The target is a bacterial transcriptional regulator of the IclR family, possibly a single domain of the full protein. The site is a mostly helical surface that mixes charged and hydrophobic side chains, and the binder is a nanobody.

Target sequence: MYTKDKTGIVMVGRAMEILDYLAGKDKPVGISEMAKDLSLPKATVFRLLNSLEEWNAVECSENEGYQLGCFLIKLGRSASKDLHLIDICKPYMDRIMKEVDENVNLAIEYENAMLSIYSTYSNSSVLSIKTIPISPMYCSAIGKAALAYYDDEKLAAYFKRQDLRKRTAKTIITREAFEKERERIRESGLAYDDEEYEEGLFCMATPLFNAEGAVVACISVSGGYGRMMAKKEKVAEVLRQAKEFIEIYTESMDRFEL

Starting nanobody: EVQLVESGGGLVQAGGSLRLSCAASGFTFSENVMYWYRQAPGKQRVVVAVILPNGWEYYSNSVKGRFTISRDNAKNTVYLQMNSLKPEDTAVYYCARKEEGSHPADRHWGQGTQVTVSS

This is the structural model for those sequences.
């Protein structure tokens, strides 16, 4: 849930909340449901949707529901015009998924969180574990892989955040506790989410470096705890192999995202 | 102490062949990624070929089909067989090693061996 309504023009913030709300929905949503879910007056939601529709940021479907509109595709393409990273990573991510049959995710750092930019999904689907579009860095494997390479000042600032919570008994929420994890990640090249985000989940991730040694993205493999533990060594092997090949191409990348 | 010693460079005519060797010591050779890079005059050092511990190989597009990387774990040696050499292959060739999955700054480099291809 996005609730950043601190300063400036309140209605701009509310428009962003509506866009973010719709991004999390599988189907078009009506005004009454939206107003209820966002705790906003129907009249306010109606006015915001009309303004957003004038820009094609939302569109109304045949049965009076709203969904995101094509203007956002234009903005997204412009924001990512130099992202060749997906094209580089995709063949290797597909190979990882084929070899271990678990979900594979590619993410970049965005505002001290990890934004998923591409995923491949297990074909066997015994458990359907959906990729989270934005994940916290402190308790996700993919996030900890990037967080381990923050400099000391940036890392200290990160752990002063008021929204760090123990999601499980295993979650690391202090700078001091993370230092041992950071050292482990830097030494092994792998970060683990050992039921830190959610009980029953195990995830493994590795950072992707450019030539200067900066993290430009991270790749993760995620699945149910038992399945992942049974494959732990194989997952580590294929992640490290993919990383080596992908990094041949990322050597020329600038400080793009991390 | 990690040491990488390249040999086998020299002058060769276009269309010819050379075999480079890199003798390695000071690390567990069979568990490391081995690289060949080259640096042409006035250009950046670029990857030519890579061989992983499991034997998987990578070749840059400019050498694919002409060069072959191989490793002999009993001799702690990585090779680069260079066939159908062209003048644009002229460069200093460097051997490098890294632990799989480690940071790129952890790469160790050899001193390099000159390859010159005359037209």
């Amino acid at each position: 849930m996005y609730t950043k309504d601190k300063t400036g023009i309140v209605m701009v913030g509310r428009a962003m909340e509506i866009l973010d709300y719709l991004a999390g929905k599988d189907k078009p949503v009506g005004i009454s449901e939206m107003a209820k879910d966002l705790s906003l007056p129907k009249a306010t939601v109606f006015r915001l949707l009309n303004s957003l529709e004038e820009w094609n940021a939302v569109e109304c479907s045949e049965n009076e529901g709203y969904q995101l509109g094509c203007f956002l595709i234009k903005l997204g393409r412009s924001a990512s015009k130099d992202l060749h990273l997906i094209d580089i990573c995709k063949p290797y991510m597909d190979r990882i998924m084929k070899e271990v049959d678990e979900n594979v995710n590619l993410a970049i750092e965005y505002e001290n969180a990890m934004l998923s930019i591409y995923s491949t999904y297990s074909n066997s689907s015994v458990l359907s574990i959906k990729t989270i579009p934005i994940s916290p860095m402190y308790c996700s494997a993919i996030g900890k892989a990037a967080l381990a390479y923050y400099d000391d000042e940036k890392l200290a600032a990160y752990f002063k955040r008021q929204d760090l919570r123990k999601r499980t008994a295993k979650t690391i929420i202090t700078r001091e506790a993370f230092e041992k994890e950071r050292e482990r990640i830097r030494e092994s090249g792998l970060a683990y989410d050992d039921e830190e985000y959610e009980e029953g989940l195990f995830c493994m991730a590795t950072p992707l470096f450019n030539a200067e040694g900066a993290v430009v993205a991270c790749i993760s493999v995620s699945g149910g705890y038992g399945r992942m533990m049974a494959k732990k060594e194989k997952v580590a092997e294929v992640l490290r192999q993919a990383k080596e090949f992908i990094e041949i191409y990322t050597e020329s990348m600038d400080r793009f995202e991390l | 102490e990690v040491q990488l010693v390249e040999s086998g460079g020299g002058l060769v005519q276009a269309g010819g062949s050379l075999r480079l060797s890199c003798a390695a010591s000071g690390f567990t050779f069979s568990e490391n990624v081995m690289y060949w890079y080259r640096q042409a005059p006035g250009k950046q050092r670029v990857v030519v070929a890579v061989i992983l511990p499991n034997g998987w190989e990578y070749y840059s597009n400019s050498v694919k089909g002409r060069f072959t990387i191989s490793r002999d774990n009993a001799k702690n040696t990585v090779y680069l067989q260079m066939n159908s050499l062209k003048p644009e292959d002229t460069a200093v060739y460097y051997c490098a090693r890294k632990e799989e999955g480690s940071h790129p700054a952890d790469r160790h480099w050899g001193q390099g061996t000159q390859v010159t291809v005359s037209s």

Residues are numbered sequentially along each chain, not by an antibody scheme. The site centres on the target's helical stretch from Glu237 to Glu251, where Glu244 lies beside the nonpolar surfaces of Phe245, Ile248 and Tyr249. The target's Arg95, Tyr149, Phe209 and Gly213 extend the site, and the starting nanobody meets it with all three CDR loops and part of its framework. Every structure here is predicted, and every binding outcome is computed from those models rather than measured. Each variant is made from, and compared with, the best design so far, called the incumbent.

Q: What does W56E, in CDR2, do to the starting design?

A: It is predicted to strengthen binding greatly, and the variant becomes the incumbent. The binder's Trp56 lies against the target's Arg95 and Phe245. Glu56 keeps the contact with Phe245 and forms a salt bridge with Arg95. A smaller, polar side chain may suit this partly charged spot better than a bulky indole, although this comparison cannot separate gaining the charge from losing the ring.

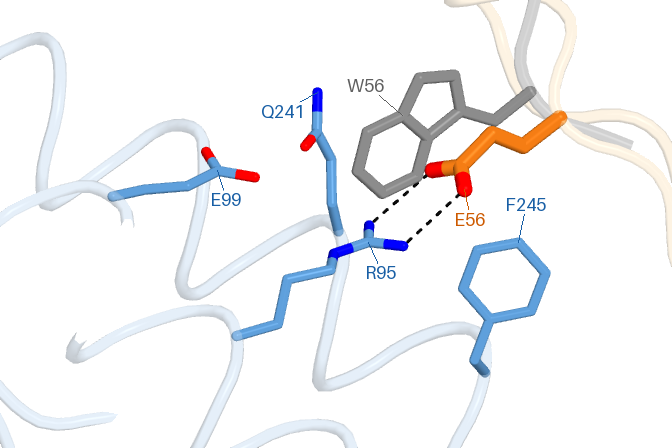
W56E is shown with the old side chain in gray, the new one in orange, and target residues including Arg95, Gln241 and Phe245 in blue. Dashes in these pictures mark polar contacts in a single prediction; the text goes by what most predictions agree on, which may be fewer bonds.

Q: How does V33I, in CDR1, fare?

A: It underperforms badly in silico, so Val33 stays. The valine rests against the target's Glu244, whereas the isoleucine variant cannot be placed reliably on the target. Isoleucine is just one carbon larger, which suggests a tight space, but there are no dependable new contacts to confirm this.

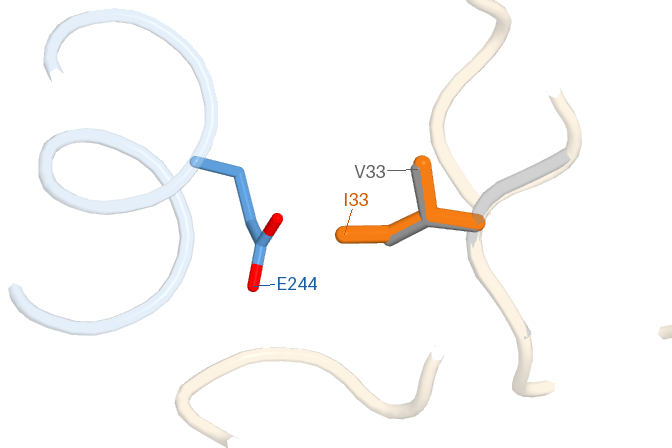
V33I is shown beside the target's Glu244.

Q: What follows from K98H, in CDR3?

A: The replacement is predicted to be strongly deleterious, and the incumbent stands. The binder's Lys98 makes a salt bridge with the target's Glu244, and with histidine no trustworthy binding arrangement emerges. Histidine is shorter and mostly uncharged at neutral pH, so it probably lacks both the reach and the charge for this pairing.

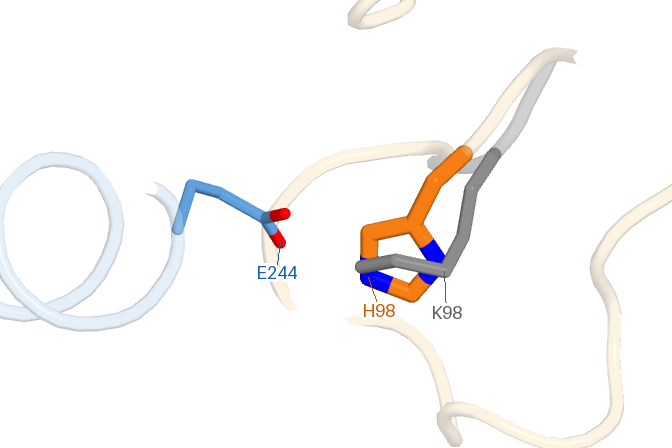
K98H appears with the target's Glu244.

Q: And G101Y, further along CDR3?

A: This variant is predicted to bind far more weakly and is set aside. The binder's Gly101 hydrogen-bonds through its backbone to the target's Glu244, while the tyrosine variant's position on the target is uncertain. Having no side chain, glycine lets a backbone approach closely and bend in unusual ways, and a large ring could prevent either.

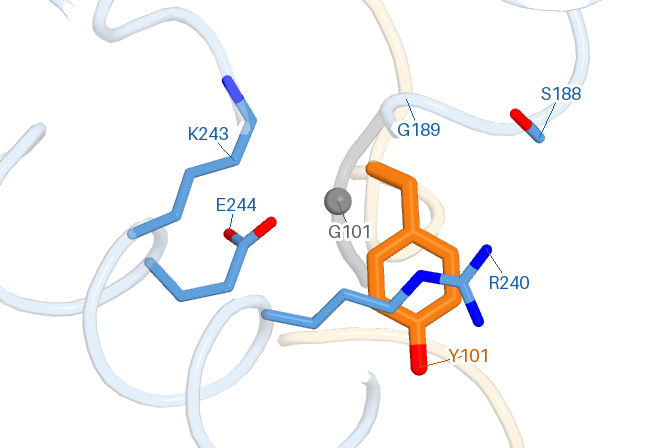
G101Y is drawn among target residues including Arg240, Lys243 and Glu244.

Q: What about G101S at the same position?

A: It too is predicted to weaken binding sharply, and Gly101 remains. The backbone hydrogen bond to the target's Glu244 again gives way to a complex that cannot be modelled with confidence. Since serine is small, the inference is that this position needs glycine itself, for clearance or for backbone shape.

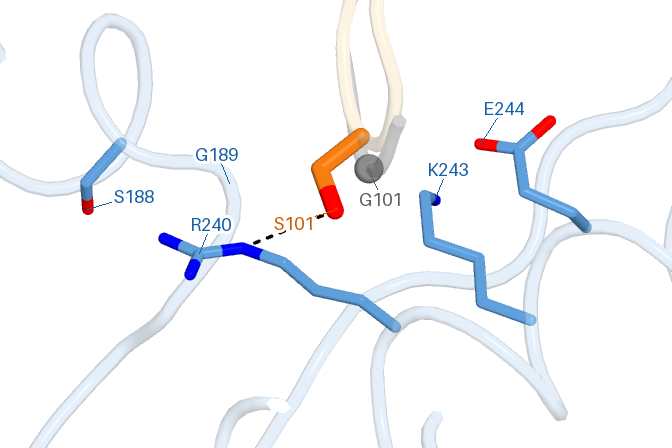
G101S is shown with the target's Ser188, Gly189, Arg240, Lys243 and Glu244.

Q: What is the effect of E99R, in CDR3?

A: It is predicted to be beneficial and joins W56E in the incumbent. The binder's Glu99 only grazes the target's Glu244, whereas Arg99 hydrogen-bonds to the backbone of the target's Glu187. Arginine is long and can donate a hydrogen bond to a backbone carbonyl, which glutamate cannot. That added attachment may explain the gain, as may the removal of a negative charge near Glu244.

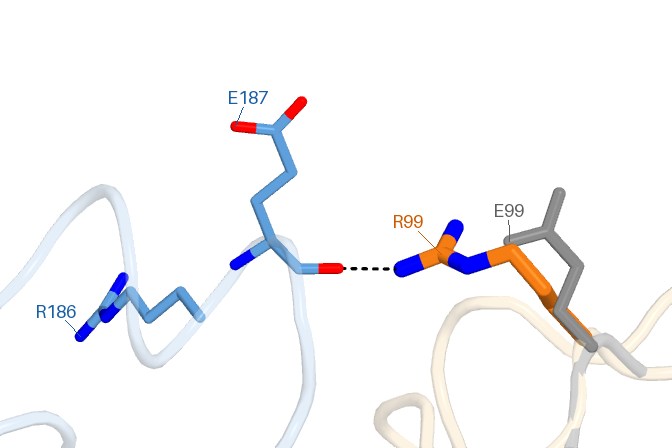
E99R is shown near the target's Arg186 and Glu187.

Q: How does L52P, in CDR2, compare with the incumbent?

A: It is predicted to destabilize the complex, so Leu52 is kept. Leucine touches the target's Gln241 and Phe245, while proline reaches only Phe245, leaving the binder's Asn54 to settle against Gln241. That exchange seems not to make up for the shorter side chain, and proline may also constrain the loop unfavorably.

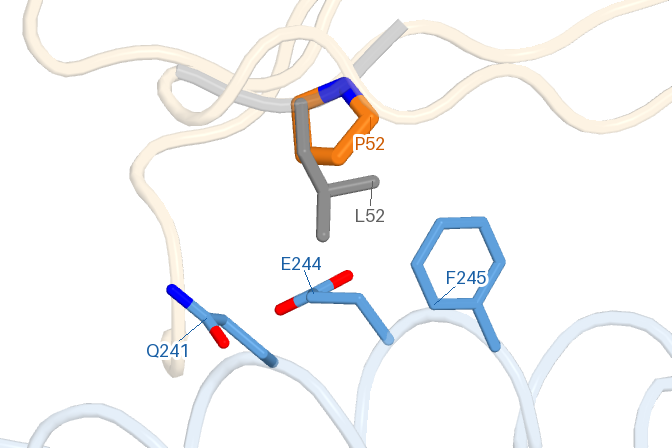
L52P appears with the target's Gln241, Glu244 and Phe245.

Q: What happens with E100Y, in CDR3?

A: The variant outperforms the incumbent in silico, and E100Y is carried forward with W56E+E99R. The binder's Glu100 leans on the target's Arg240. Tyr100 spreads across the target's Glu237, Arg240, Gln241 and Glu244 and hydrogen-bonds to Glu237. In CDR2, Leu52 now contacts Glu244, and Asn54 gains hydrogen bonds to Glu237 and Gln241. Tyrosine plausibly suits this place because its ring covers the carbon stems of long polar side chains, without putting a negative charge between target glutamates.

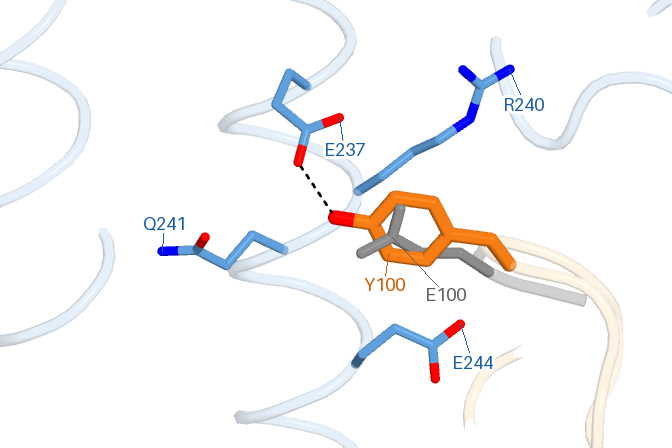
E100Y is drawn with the target's Glu237, Arg240, Gln241 and Glu244.

Q: On this background, what does G101Q do in CDR3?

A: Predicted binding is much weaker, and the incumbent is unchanged. Gly101 still offers its backbone to the target's Glu244, but the glutamine variant finds no convincing placement. A flexible polar side chain thus behaves like tyrosine and serine, in keeping with a need for glycine.

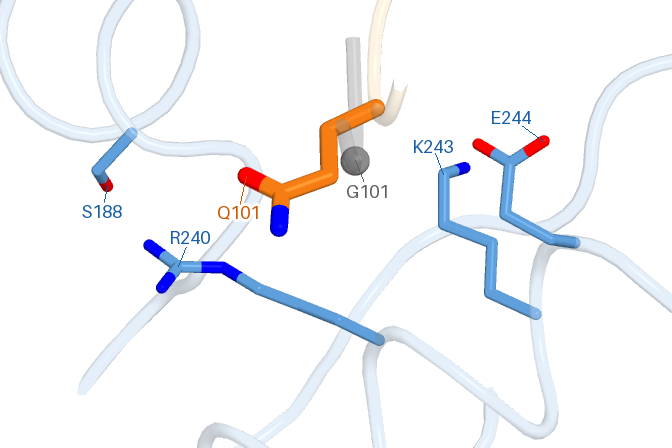
G101Q is shown among the target's Ser188, Arg240, Lys243 and Glu244.

Q: How does the complex respond to Y35R, in CDR1?

A: The replacement is predicted to weaken binding and is not kept. The binder's Tyr35 hydrogen-bonds to the target's Glu244, and Arg35 forms salt bridges with both Glu244 and Glu251. Those contacts look favorable and do not explain the result. One possibility is that stripping water from a charged group costs more here than the ion pairs return.

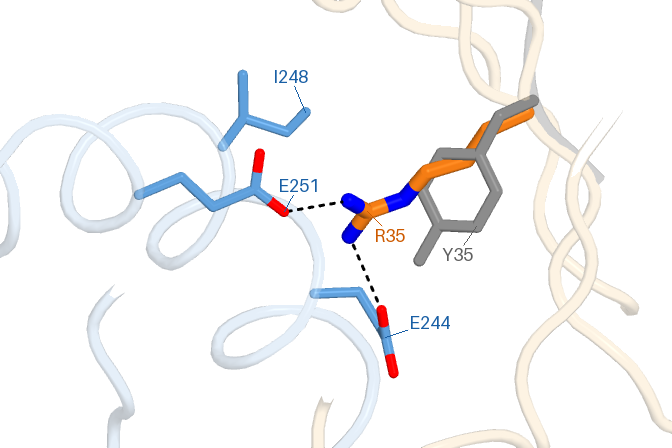
Y35R appears beside the target's Glu244, Ile248 and Glu251.

Q: Where does Y100R, in CDR3, leave the design?

A: It is predicted to bind much more weakly, so Tyr100 stays. Arginine forms salt bridges with the target's Glu237 and Glu244 and still lies against Arg240, but gives up the tyrosine's contact with Gln241. Elsewhere, the binder's Lys98 gains salt bridges to the target's Glu247 and Glu251, and its Pro104 meets the target's Gly213. Meanwhile, the binder's Tyr35 and Tyr37 lose their hydrogen bonds to Glu244 and Glu251, respectively, and its Leu52 parts from Gln241. The new charge pairs apparently cannot replace the ring's broad fit and the contacts lost with it.

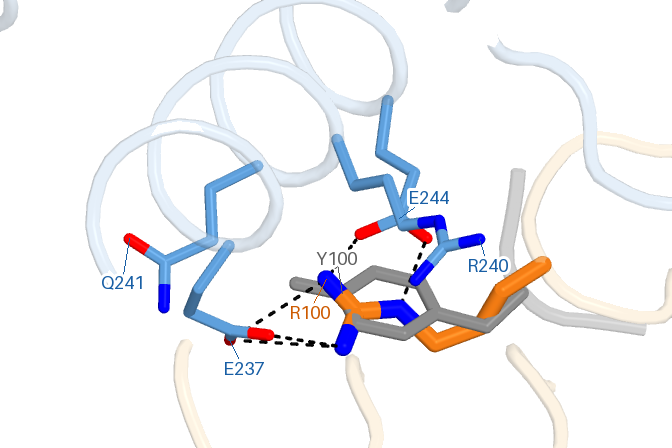
Y100R is shown with the target's Glu237, Arg240, Gln241 and Glu244.

Q: What comes of V33D, in CDR1?

A: It is predicted to destabilize the complex severely and is dropped. Val33 sits against the target's Glu244, and the aspartate variant yields no reliable model of the interface. Repulsion between carboxylates is a reasonable guess. Taken with V33I, the result suggests that both valine's size and its nonpolar character matter.

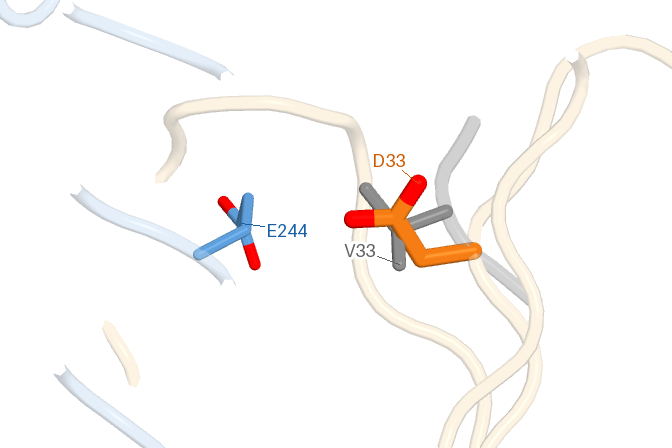
V33D is drawn next to the target's Glu244.

Q: What does N54T do in CDR2?

A: It is predicted to be roughly neutral, and the incumbent retains Asn54. The asparagine rests on the target's Glu237 and hydrogen-bonds to it and to Gln241, whereas threonine scarcely reaches Glu237. Those bonds seem to contribute little overall, perhaps because water can satisfy the same groups.

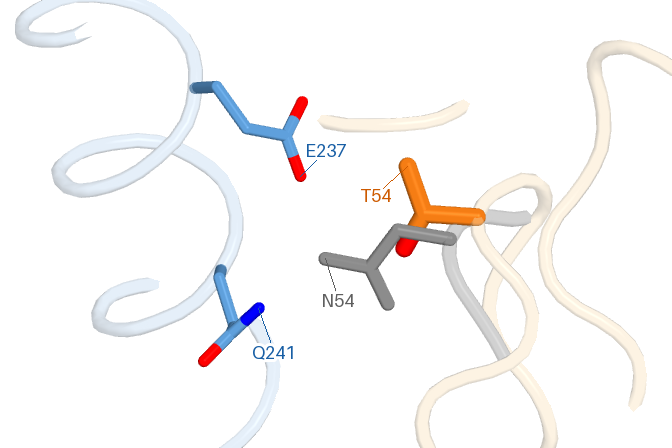
N54T appears with the target's Glu237 and Gln241.

Q: How does E56S, also in CDR2, fare?

A: Predicted binding is about the same, so Glu56 remains. Serine gives up the salt bridge with the target's Arg95, keeps the contact with Phe245, and hydrogen-bonds to Gln241, which glutamate simply rests against. The binder's Pro104 also comes into contact with the target's Gly213. The salt bridge therefore looks dispensable on this background, and the earlier gain from W56E may owe more to exchanging tryptophan for something smaller and polar.

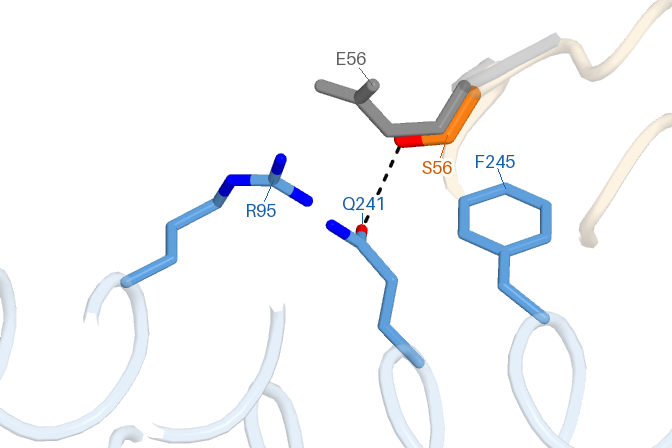
E56S is shown with the target's Arg95, Gln241 and Phe245.

The best design of the series carries W56E+E99R+E100Y. It is predicted to bind far more tightly than the starting nanobody, and its interface is modelled with confidence.

Final sequence: EVQLVESGGGLVQAGGSLRLSCAASGFTFSENVMYWYRQAPGKQRVVVAVILPNGEEYYSNSVKGRFTISRDNAKNTVYLQMNSLKPEDTAVYYCARKRYGSHPADRHWGQGTQVTVSS

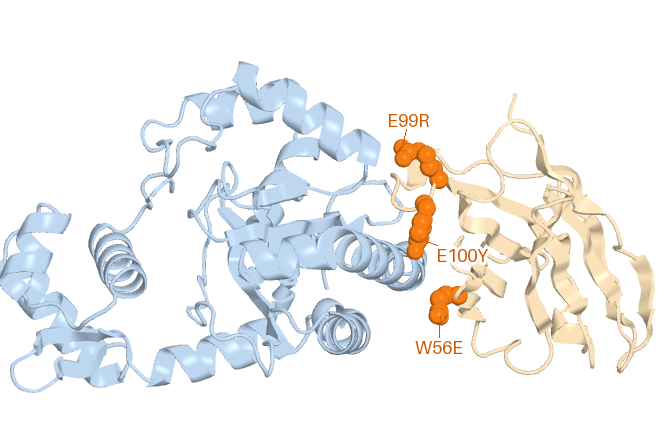
The whole final complex is shown with the target in pale blue, the binder in pale orange, and the side chains of W56E+E99R+E100Y as orange spheres.

For this target, the predictions favor a binder that fits closely around Glu244, using a small nonpolar Val33, a hydrogen-bonding Tyr35, a positive Lys98 and the backbone of Gly101. They also favor tyrosine at binder position 100 to lie across the helix, arginine at 99 to reach the backbone of the target's Glu187, leucine over proline at 52, and a modest polar side chain, glutamate or serine, at 56. Position 54 accepts asparagine or threonine.

Other contacts appear in the model but are not tested by replacement. The binder's Val47, Val50 and Tyr58 together cover the target's Phe245, Ile248 and Tyr249, its Tyr37 and Arg107 engage Glu251, and its His103 and Pro104 sit on the patch around Phe209.

The predictions argue against replacing the binder's Gly101, enlarging or acidifying Val33, putting histidine at 98, or leaving tryptophan at 56. They also discourage adding arginine merely because the helix is acidic, since at binder positions 35 and 100 it makes new salt bridges and still underperforms tyrosine in silico.